Reading the interface of a minibinder against an ATP-binding protein

The target is an ATP-binding protein from Eubacteriales, possibly a single domain of it: MTLNKFSVTADLDYSPESIDSFINICEGLISCITNDSSAKYFLKTAVDELSVNSIQHGYLKKSGKIRVCIERREDKIYLEIADHGIGIDPSAVNINREAQTEEDLQPNGWAMAILNRISNGVSIRSNHPRGAIVSLSINLPFNH

The starting binder is a minibinder of 69 residues: MSEEEIRKLFAELKKILKKFVKDKEYNDKDMKRALEIVKILEENGAKDIFSGDKDYPLVIFAIRQIVNQ

Folding the sequences together gives this model.
């Protein structure tokens, strides 16, 4: 049994304690909106990677607030992560393209490129008054 | 199969994934080879060799998603 209309927005102060609990909560929420094991793995991976990316790039490896939105509308699931850090990194401007540069495809940092390739695409835009908003979506069934 | 051989196969798989991610083109040779490598790695305990490596499960997952599109 899954919900075909669902929306949750959560505000989180980043910390080791809160991020682990948040990831567990997100797994539960994702299970409410899809039974597709591949979609669940992908979305959990995306939440983790986008949250870490926000802290590393937006807050320069410090702490800060992030907002996470998980939403299902019909046969699409949307994920959005927003921060109030330093905003869009000039080197990350290329993420708004359909393809990543070869530097973005380094073996140890492939997660964002993979998320972009196998989702409907990763989008980055400015947050107000500052920061970045990173979003993506997937279709259900995820692999059809 | 030796650990060295397994690591070489995973490196080859990552090169194929790079083509899929960068080029967005599917050629049958690379798709067949990627699935062959995944099968060999799973049959030969690569999961244990790459335990703790976050790239390994993600690369396997990405290959399966891309090839099954």
């Amino acid at each position: 049994m899954t919900l075909n209309k669902f929306s949750v927005t959560a505000d989180l102060d980043y910390s080791p304690e809160s991020i682990d609990s948040f990831i567990n909560i997100c797994e539960g929420l994702i299970s409410c909106i899809t039974n597709d094991s591949s979609a669940k793995y992908f979305l959990k991976t995306a939440v983790d990677e986008l949250s870490v990316n926000s802290i590393q790039h937006g807050y320069l490896k410090k702490s800060g607030k992030i907002r996470v939105c998980i939403e299902r509308r019909e046969d699409k699931i949307y994920l959005e992560i927003a921060d109030h850090g330093i905003g869009i990194d000039p080197s990350a401007v290329n993420i708004n393209r359909e393809a990543q540069t070869e530097e973005d495809l380094q073996p140890n940092g492939w997660a964002m490129a993979i998320l972009n390739r196998i989702s409907n695409g990763v989008s980055i835009r400015s947050n107000h008054p500052r920061g970045a908003i990173v979003s993506l979506s997937i279709n259900l069934p995820f692999n059809h | 199969m030796s650990e060295e051989e397994i690591r070489k196969l995973f490196a080859e798989l990552k090169k194929i994934l790079k083509k899929f991610v960068k080029d967005k083109e599917y050629n049958d040779k690379d798709m067949k080879r990627a699935l062959e490598i995944v099968k060999i790695l799973e049959e030969n305990g690569a999961k244990d060799i790459f335990s703790g490596d976050k790239d390994y499960p993600l690369v396997i997952f990405a290959i399966r998603q891309i090839v099954n599109q």

The site combines one helical stretch of the target, bearing S38, Y41 and F42, with another bearing W110, A113, I114, R117 and I118, plus nearby loop residues such as L105 and F142. The binder meets it mainly through helices 1 and 4. Every structure and outcome here is computed, and none is measured. We compare each design with the incumbent, the best so far. Edited residues are the binder's, and the residues they touch are the target's.

In helix 1, V21 rests on A113 and R117, while P57 in helix 4 grazes Y41. Would V21I/P57R be preferred over the starting design? Yes, it is predicted to bind better and becomes the incumbent. I21 adds W110 to its partners, and R57 lies against Y41. Both larger side chains plausibly bury more surface, though we cannot divide the credit.

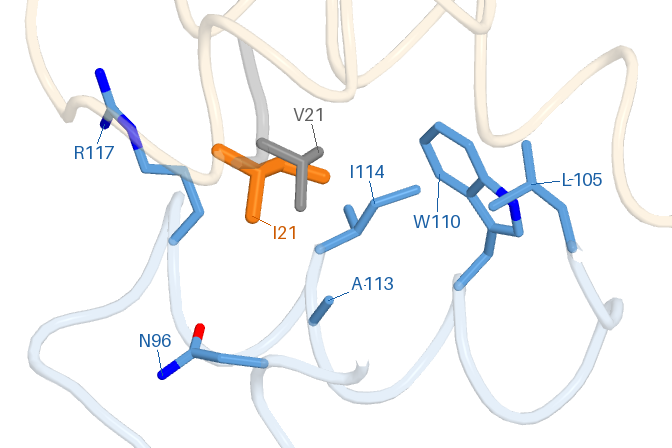
V21I near target W110, A113 and R117, with the old side chain gray, the new one orange and target residues blue. These views use one predicted model apiece and draw its polar contacts as dashes; the discussion ignores those that don't recur across predictions.

F20 in helix 1 makes a backbone hydrogen bond to R117. L58 in helix 4 makes one to Y41 and packs against T45, A111 and I114. Is F20L/L58Y predicted to be the better binder? No, it comes out worse. L20 keeps its bond, but Y58 loses Y41 and A111, suggesting that the ring fits leucine's space poorly.

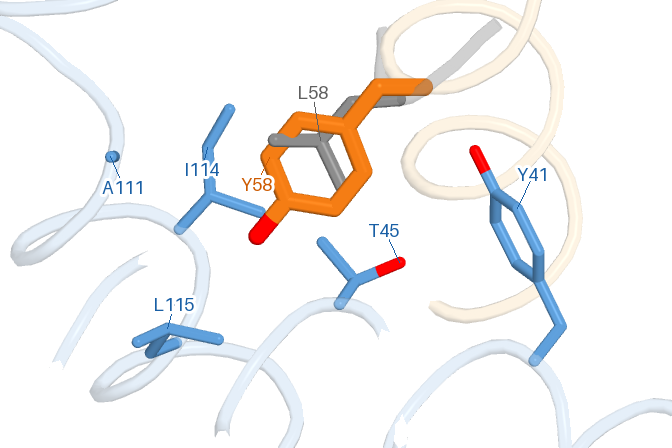
L58Y among target Y41, T45, A111 and I114.

L17, in helix 1, lies against W110 and I114. Should L17Q go into affinity maturation? No, it seems to undermine predicted binding severely, and no reliable pose emerges. Burying a polar amide against two hydrophobic side chains probably costs hydration and returns little.

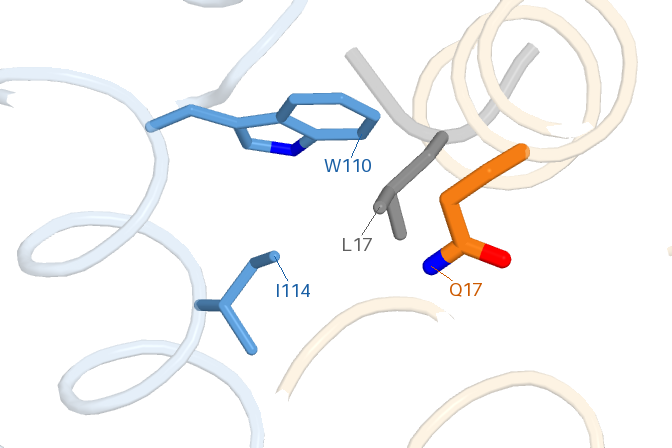
L17Q beside target W110 and I114.

I21 touches W110, A113 and R117, and L58 sits among Y41, T45, A111 and I114. Could I21E/L58T cost the binder some grip? Yes, the predicted grip loosens drastically, leaving no trustworthy placement. A charge at one hydrophobic contact and a small polar group at another could each be responsible.

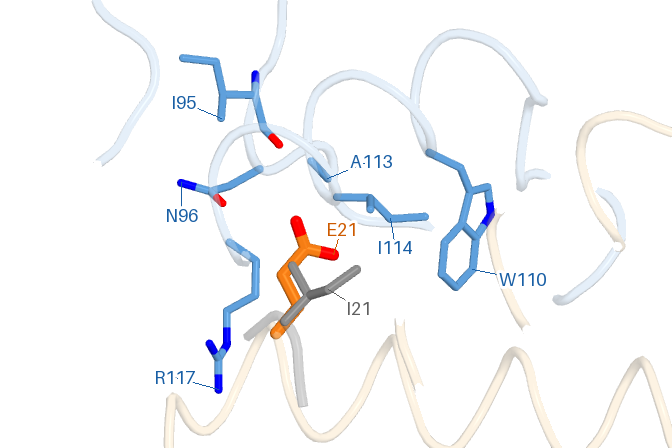
I21E, laid onto the earlier pose, near target W110, A113 and R117.

K18 in helix 1 leans on W110, as does I21, which also reaches A113 and R117. Does K18P/I21V favour binding or disfavour it? Neither, the prediction suggests, so the incumbent stays. P18 has no lasting contact, and V21 meets A113 and I114. Proline usually strains a helix, making this tolerance surprising, but the lysine's contact apparently contributes little.

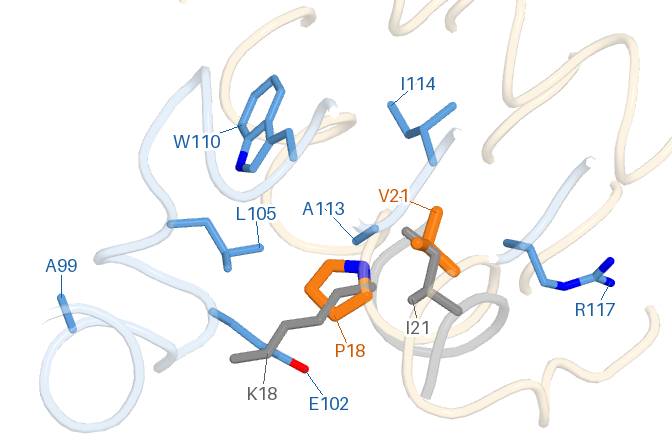
K18P/I21V near target L105, W110, A113 and I114.

In helix 4, D55 touches P107 and A62 touches I114. Suppose someone claims that D55E/A62I beats the incumbent: do you agree? Disagree; it is predicted to bind far worse, without a dependable pose. Isoleucine may be too bulky where alanine already reaches the target, although the longer acid could also contribute.

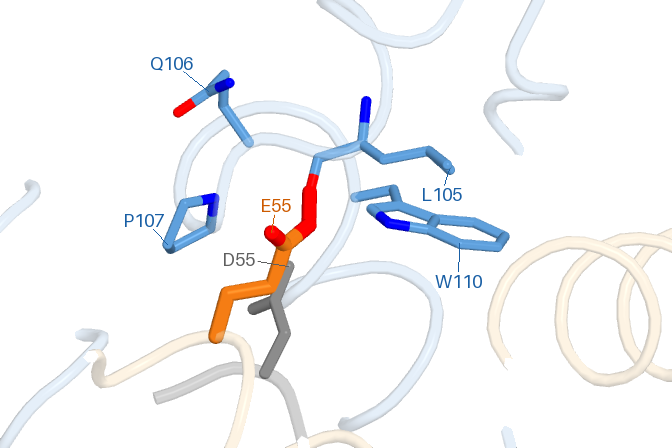
D55E near target P107 and W110.

K14, in helix 1, lies along W110. Would K14H be preferred for engaging the target? No, the incumbent is predicted to bind far better, and the variant cannot be placed with confidence. Perhaps the compact, polar imidazole covers tryptophan less well than lysine's flexible carbon chain.

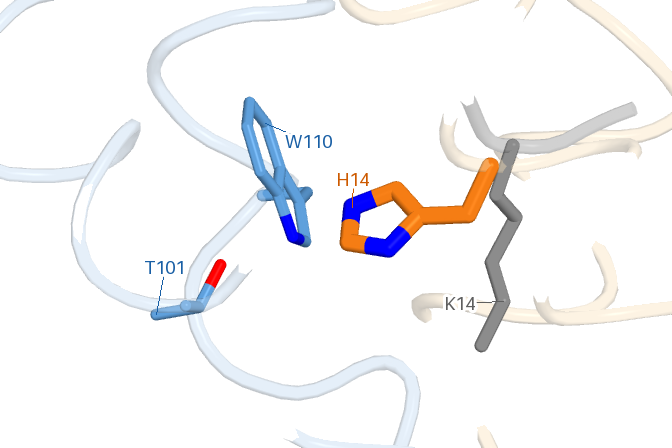
K14H with target T101 and W110.

Stay with K14 on W110, and add A62 on I114. Is K14R/A62G the better binder? No, it is predicted to be much worse, with no convincing pose. Glycine removes a methyl contact and tends to destabilise helices, but we cannot clear the arginine either.

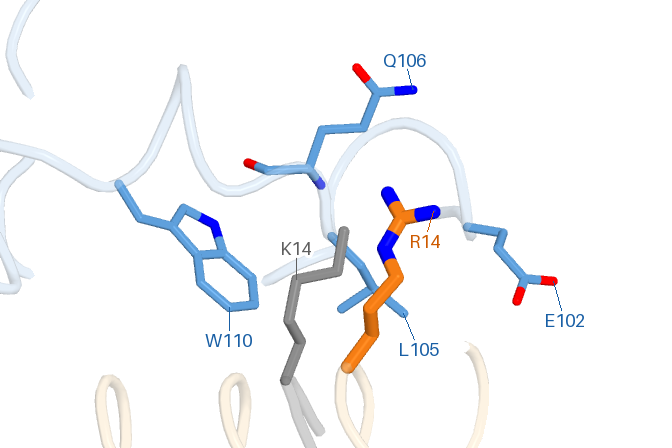
K14R near target E102, L105 and W110.

Return to L58, with its bond to Y41 and its packing on T45, A111 and I114. Should L58I go into the maturation round? No, the modelled binding suffers badly. Of those partners, I58 retains only I114. The two residues are isomers, so shape is the likely issue: isoleucine branches closer to the backbone and fills a different space.

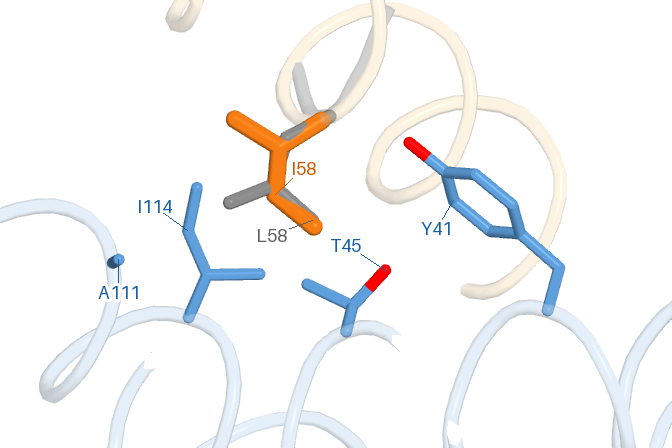
L58I among target Y41, T45, A111 and I114.

Consider again K14 and its partner W110. Could K14Y weaken the hold? No, the predicted hold is about the same, and we keep the incumbent. Y14 still covers W110, while binder I21 gains I114 and binder A62 loses it. A broad ring can apparently replace lysine's carbon chain, so positive charge seems unnecessary here.

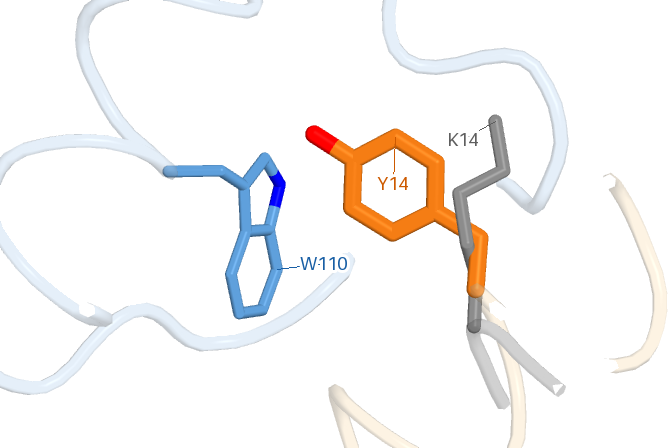
K14Y beside target W110.

K18 contacts W110, and K24, in the loop after helix 1, just brushes R117. Does K18E/K24Y help binding or hinder it? The prediction is that it hinders it greatly. E18 finds no stable partner, while Y24 meets G109 and W110, hydrogen bonding to the latter's backbone. The binder shifts, and its L17 leaves W110 and I114. The new contacts look like poor compensation for that hydrophobic packing.

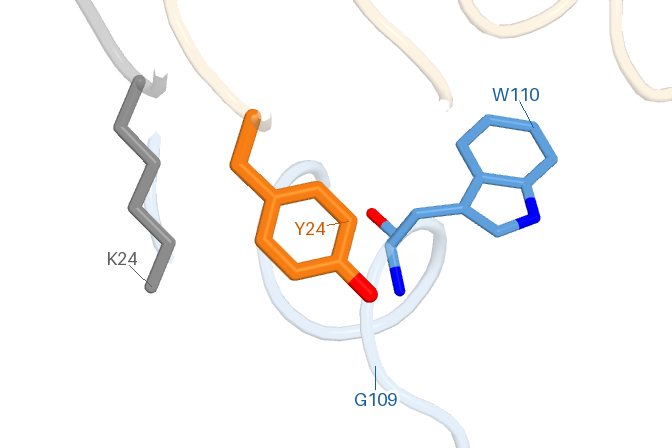
K24Y near target G109 and W110, with the old binder laid onto the new pose.

Q65 in helix 4 packs against I118 and F142 and hydrogen bonds to N143; the terminal Q69 bonds to R117. Would you agree that Q65D/Q69D improves on the incumbent? Disagree; predicted binding is far worse, and the pose is uncertain. An acid might seem to suit R117, but a short, charged D65 is probably a bad neighbour for I118 and F142. Neither edit is tested alone.

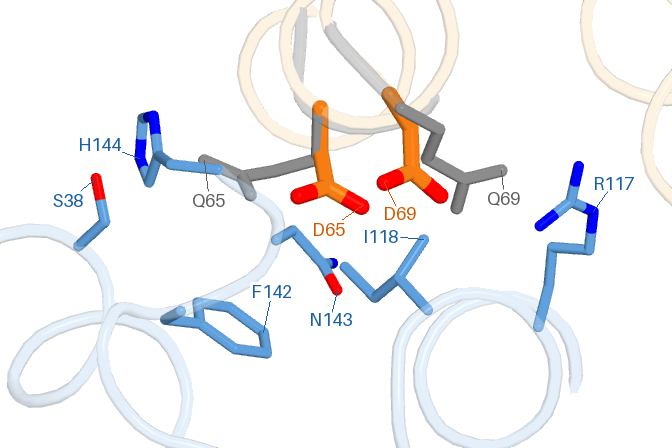
Q65D/Q69D, laid onto the earlier pose, near target R117, I118, F142 and N143.

K18 has W110 as its only steady partner. Would K18F be preferred over the incumbent? Yes, it is predicted to bind better and takes over. F18 settles against A99, Q100, T101, E102 and L105. This single edit suggests that a large nonpolar ring can recruit a stretch of target that lysine leaves mostly unused.

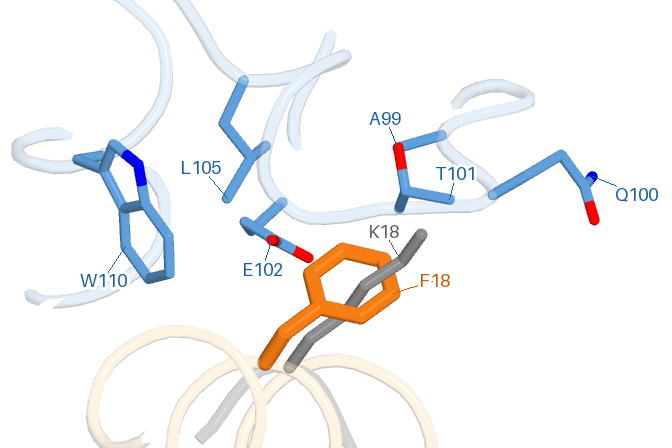
K18F with target A99, Q100, T101, E102, L105 and W110.

K15 in helix 1 skims E102, and I21 covers W110, A113 and R117. Is K15R/I21Q predicted to bind better? No, far worse. R15 only grazes A99 and L105, while Q21 hydrogen bonds to N96 and gives up W110 and A113. The pose moves, taking binder K14 and L17 off W110. As with glutamate, a polar residue at 21 is the likelier culprit, though both come paired with other edits.

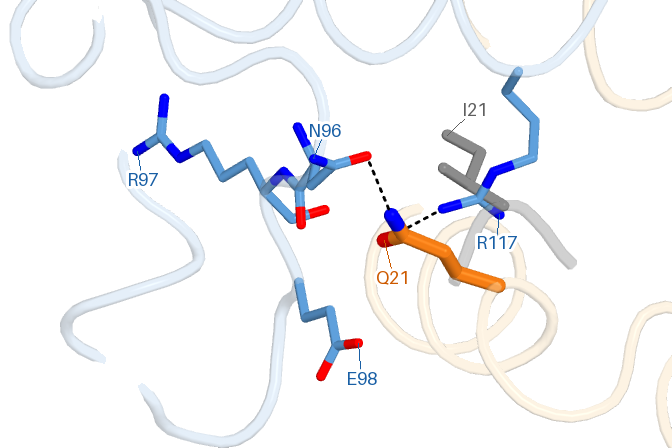
I21Q near target N96 and R117, with the old binder laid onto the new pose.

L17 still contacts W110 and I114, while D55 now only brushes W110. Should L17Q/D55R go forward? No, computed binding falls sharply, and no credible pose is found. L17Q alone did the same earlier, so we learn little about R55 except that it offers no rescue.

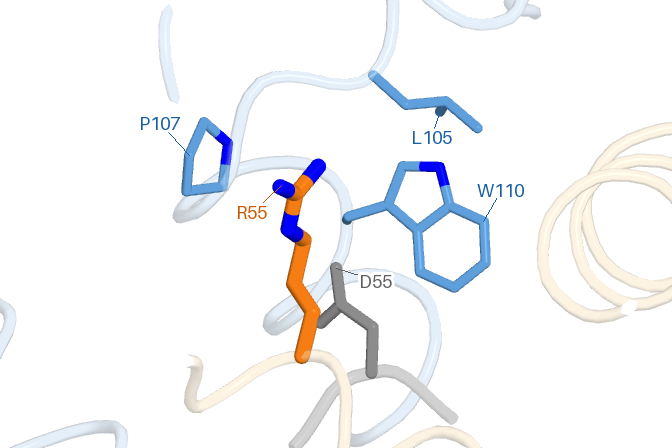
D55R near target L105, P107 and W110.

In this incumbent, L58 packs against T45, A111 and I114. Could L58Y by itself cost some grip? Yes, the modelled grip loosens. Y58 keeps T45 and A111 and hydrogen bonds to E49, but loses I114. Binder R57 also leaves Y41, and binder F61 leaves S38 and I118. The larger ring seems to buy its hydrogen bond by disturbing the packing along helix 4.

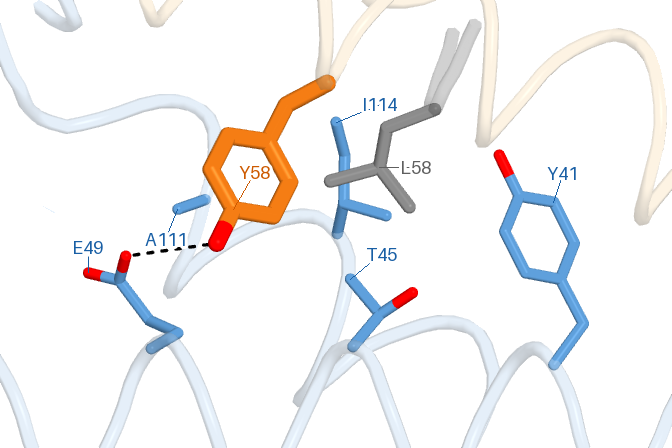
L58Y among target T45, E49, A111 and I114.

Y26, in the loop after helix 1, makes only glancing contact with R117, as D55 does with W110. Does Y26R/D55N favour binding or disfavour it? It favours it in the prediction, giving a new incumbent. N55 packs on W110 and hydrogen bonds to the backbone of P107, plausibly because an amide can donate a bond where aspartate cannot. Binder K22 gains a bond to the N96 backbone, and binder Q69 one to R117. R26 puts a like charge near R117, so its contacts do not explain the gain, and neither edit is isolated.

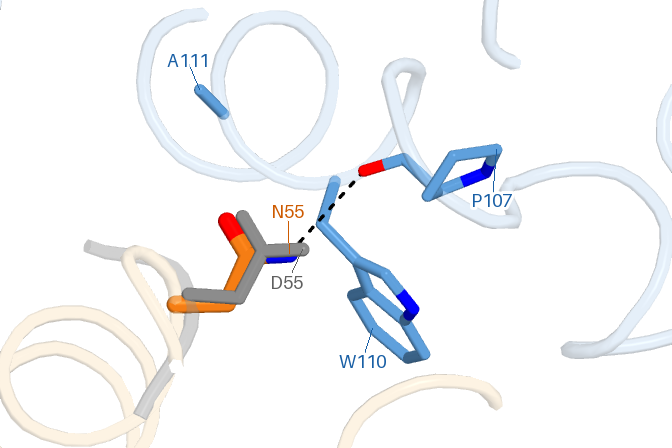
D55N with target P107, W110 and A111.

F20 bonds through its backbone to R117, and L58 touches T45, A111 and I114. Do you accept the claim that F20P/L58M is the better binder? You should disagree, since it is predicted to be much worse. M58 keeps all three partners, but P20 trades the bond for contact with E98, and the shifted binder loses L17's packing on W110. Proline distorting helix 1 is a reasonable suspicion, although the design with proline at 18 fared well enough.

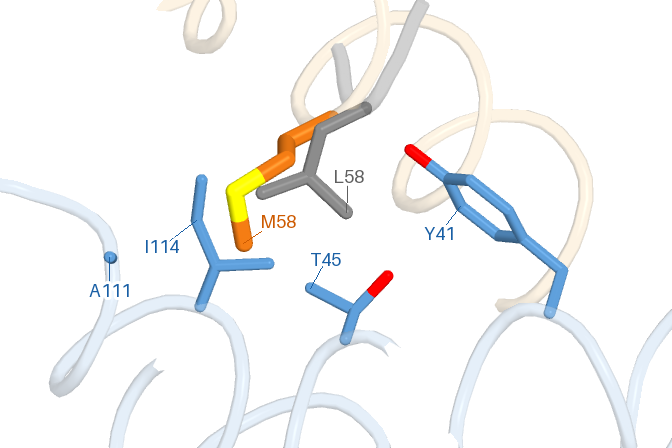
L58M among target Y41, T45, A111 and I114.

F18 spans A99 through E102 plus L105, and R26 sits near R117. Would F18Q/R26A be preferred for engaging the target? No, the incumbent is predicted to bind far better. Q18 keeps only A99 and L105, A26 has no persistent contact, and binder K22 loses its bonds to the N96 and A99 backbone. Losing the ring probably matters, but R26 may also help in ways its contacts do not reveal.

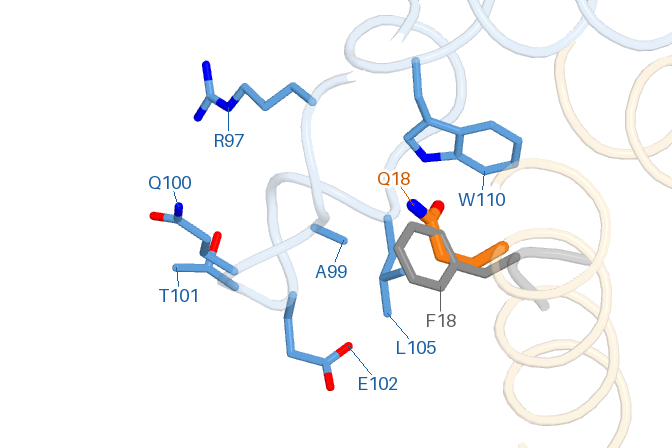
F18Q near target A99, Q100, T101, E102 and L105.

The best design overall carries K18F/V21I/Y26R/D55N/P57R. It has a confidently modelled interface and is predicted to bind far better than the start: MSEEEIRKLFAELKKILFKFIKDKERNDKDMKRALEIVKILEENGAKDIFSGDKNYRLVIFAIRQIVNQ

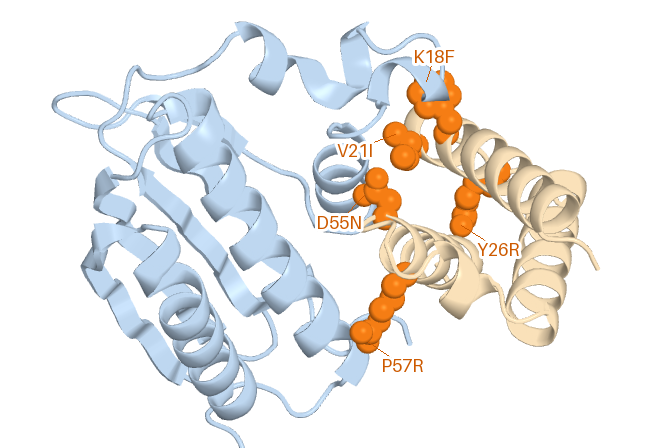
The whole final complex, with the target pale blue, the binder pale orange and the side chains that differ from the start as orange spheres.

What does this target want? The predictions favour hydrophobic cover for target W110, A113 and I114, supplied by binder L17 and I21, with lysine or tyrosine at 14. They favour leucine at 58, against T45, A111 and I114, and alanine at 62, though changes to 62 appear only in pairs. Binder F61, never edited, spans target S38, Y41, F42, I118 and F142, with binder Q65 and I66 alongside.

Around that core, the predictions favour phenylalanine at 18 to reach the target stretch from A99 to L105. Asparagine at 55, bonding to the P107 backbone, and arginines at 26 and 57 belong to favoured pairs, so their individual worth remains open.

The predictions disfavour glutamine at 17, histidine at 14, and isoleucine or tyrosine at 58. Less certainly, they warn against polar residues at 21, proline at 20 and acids at 65 and 69. Above all, they discourage accepting a new hydrogen bond at the price of established hydrophobic packing.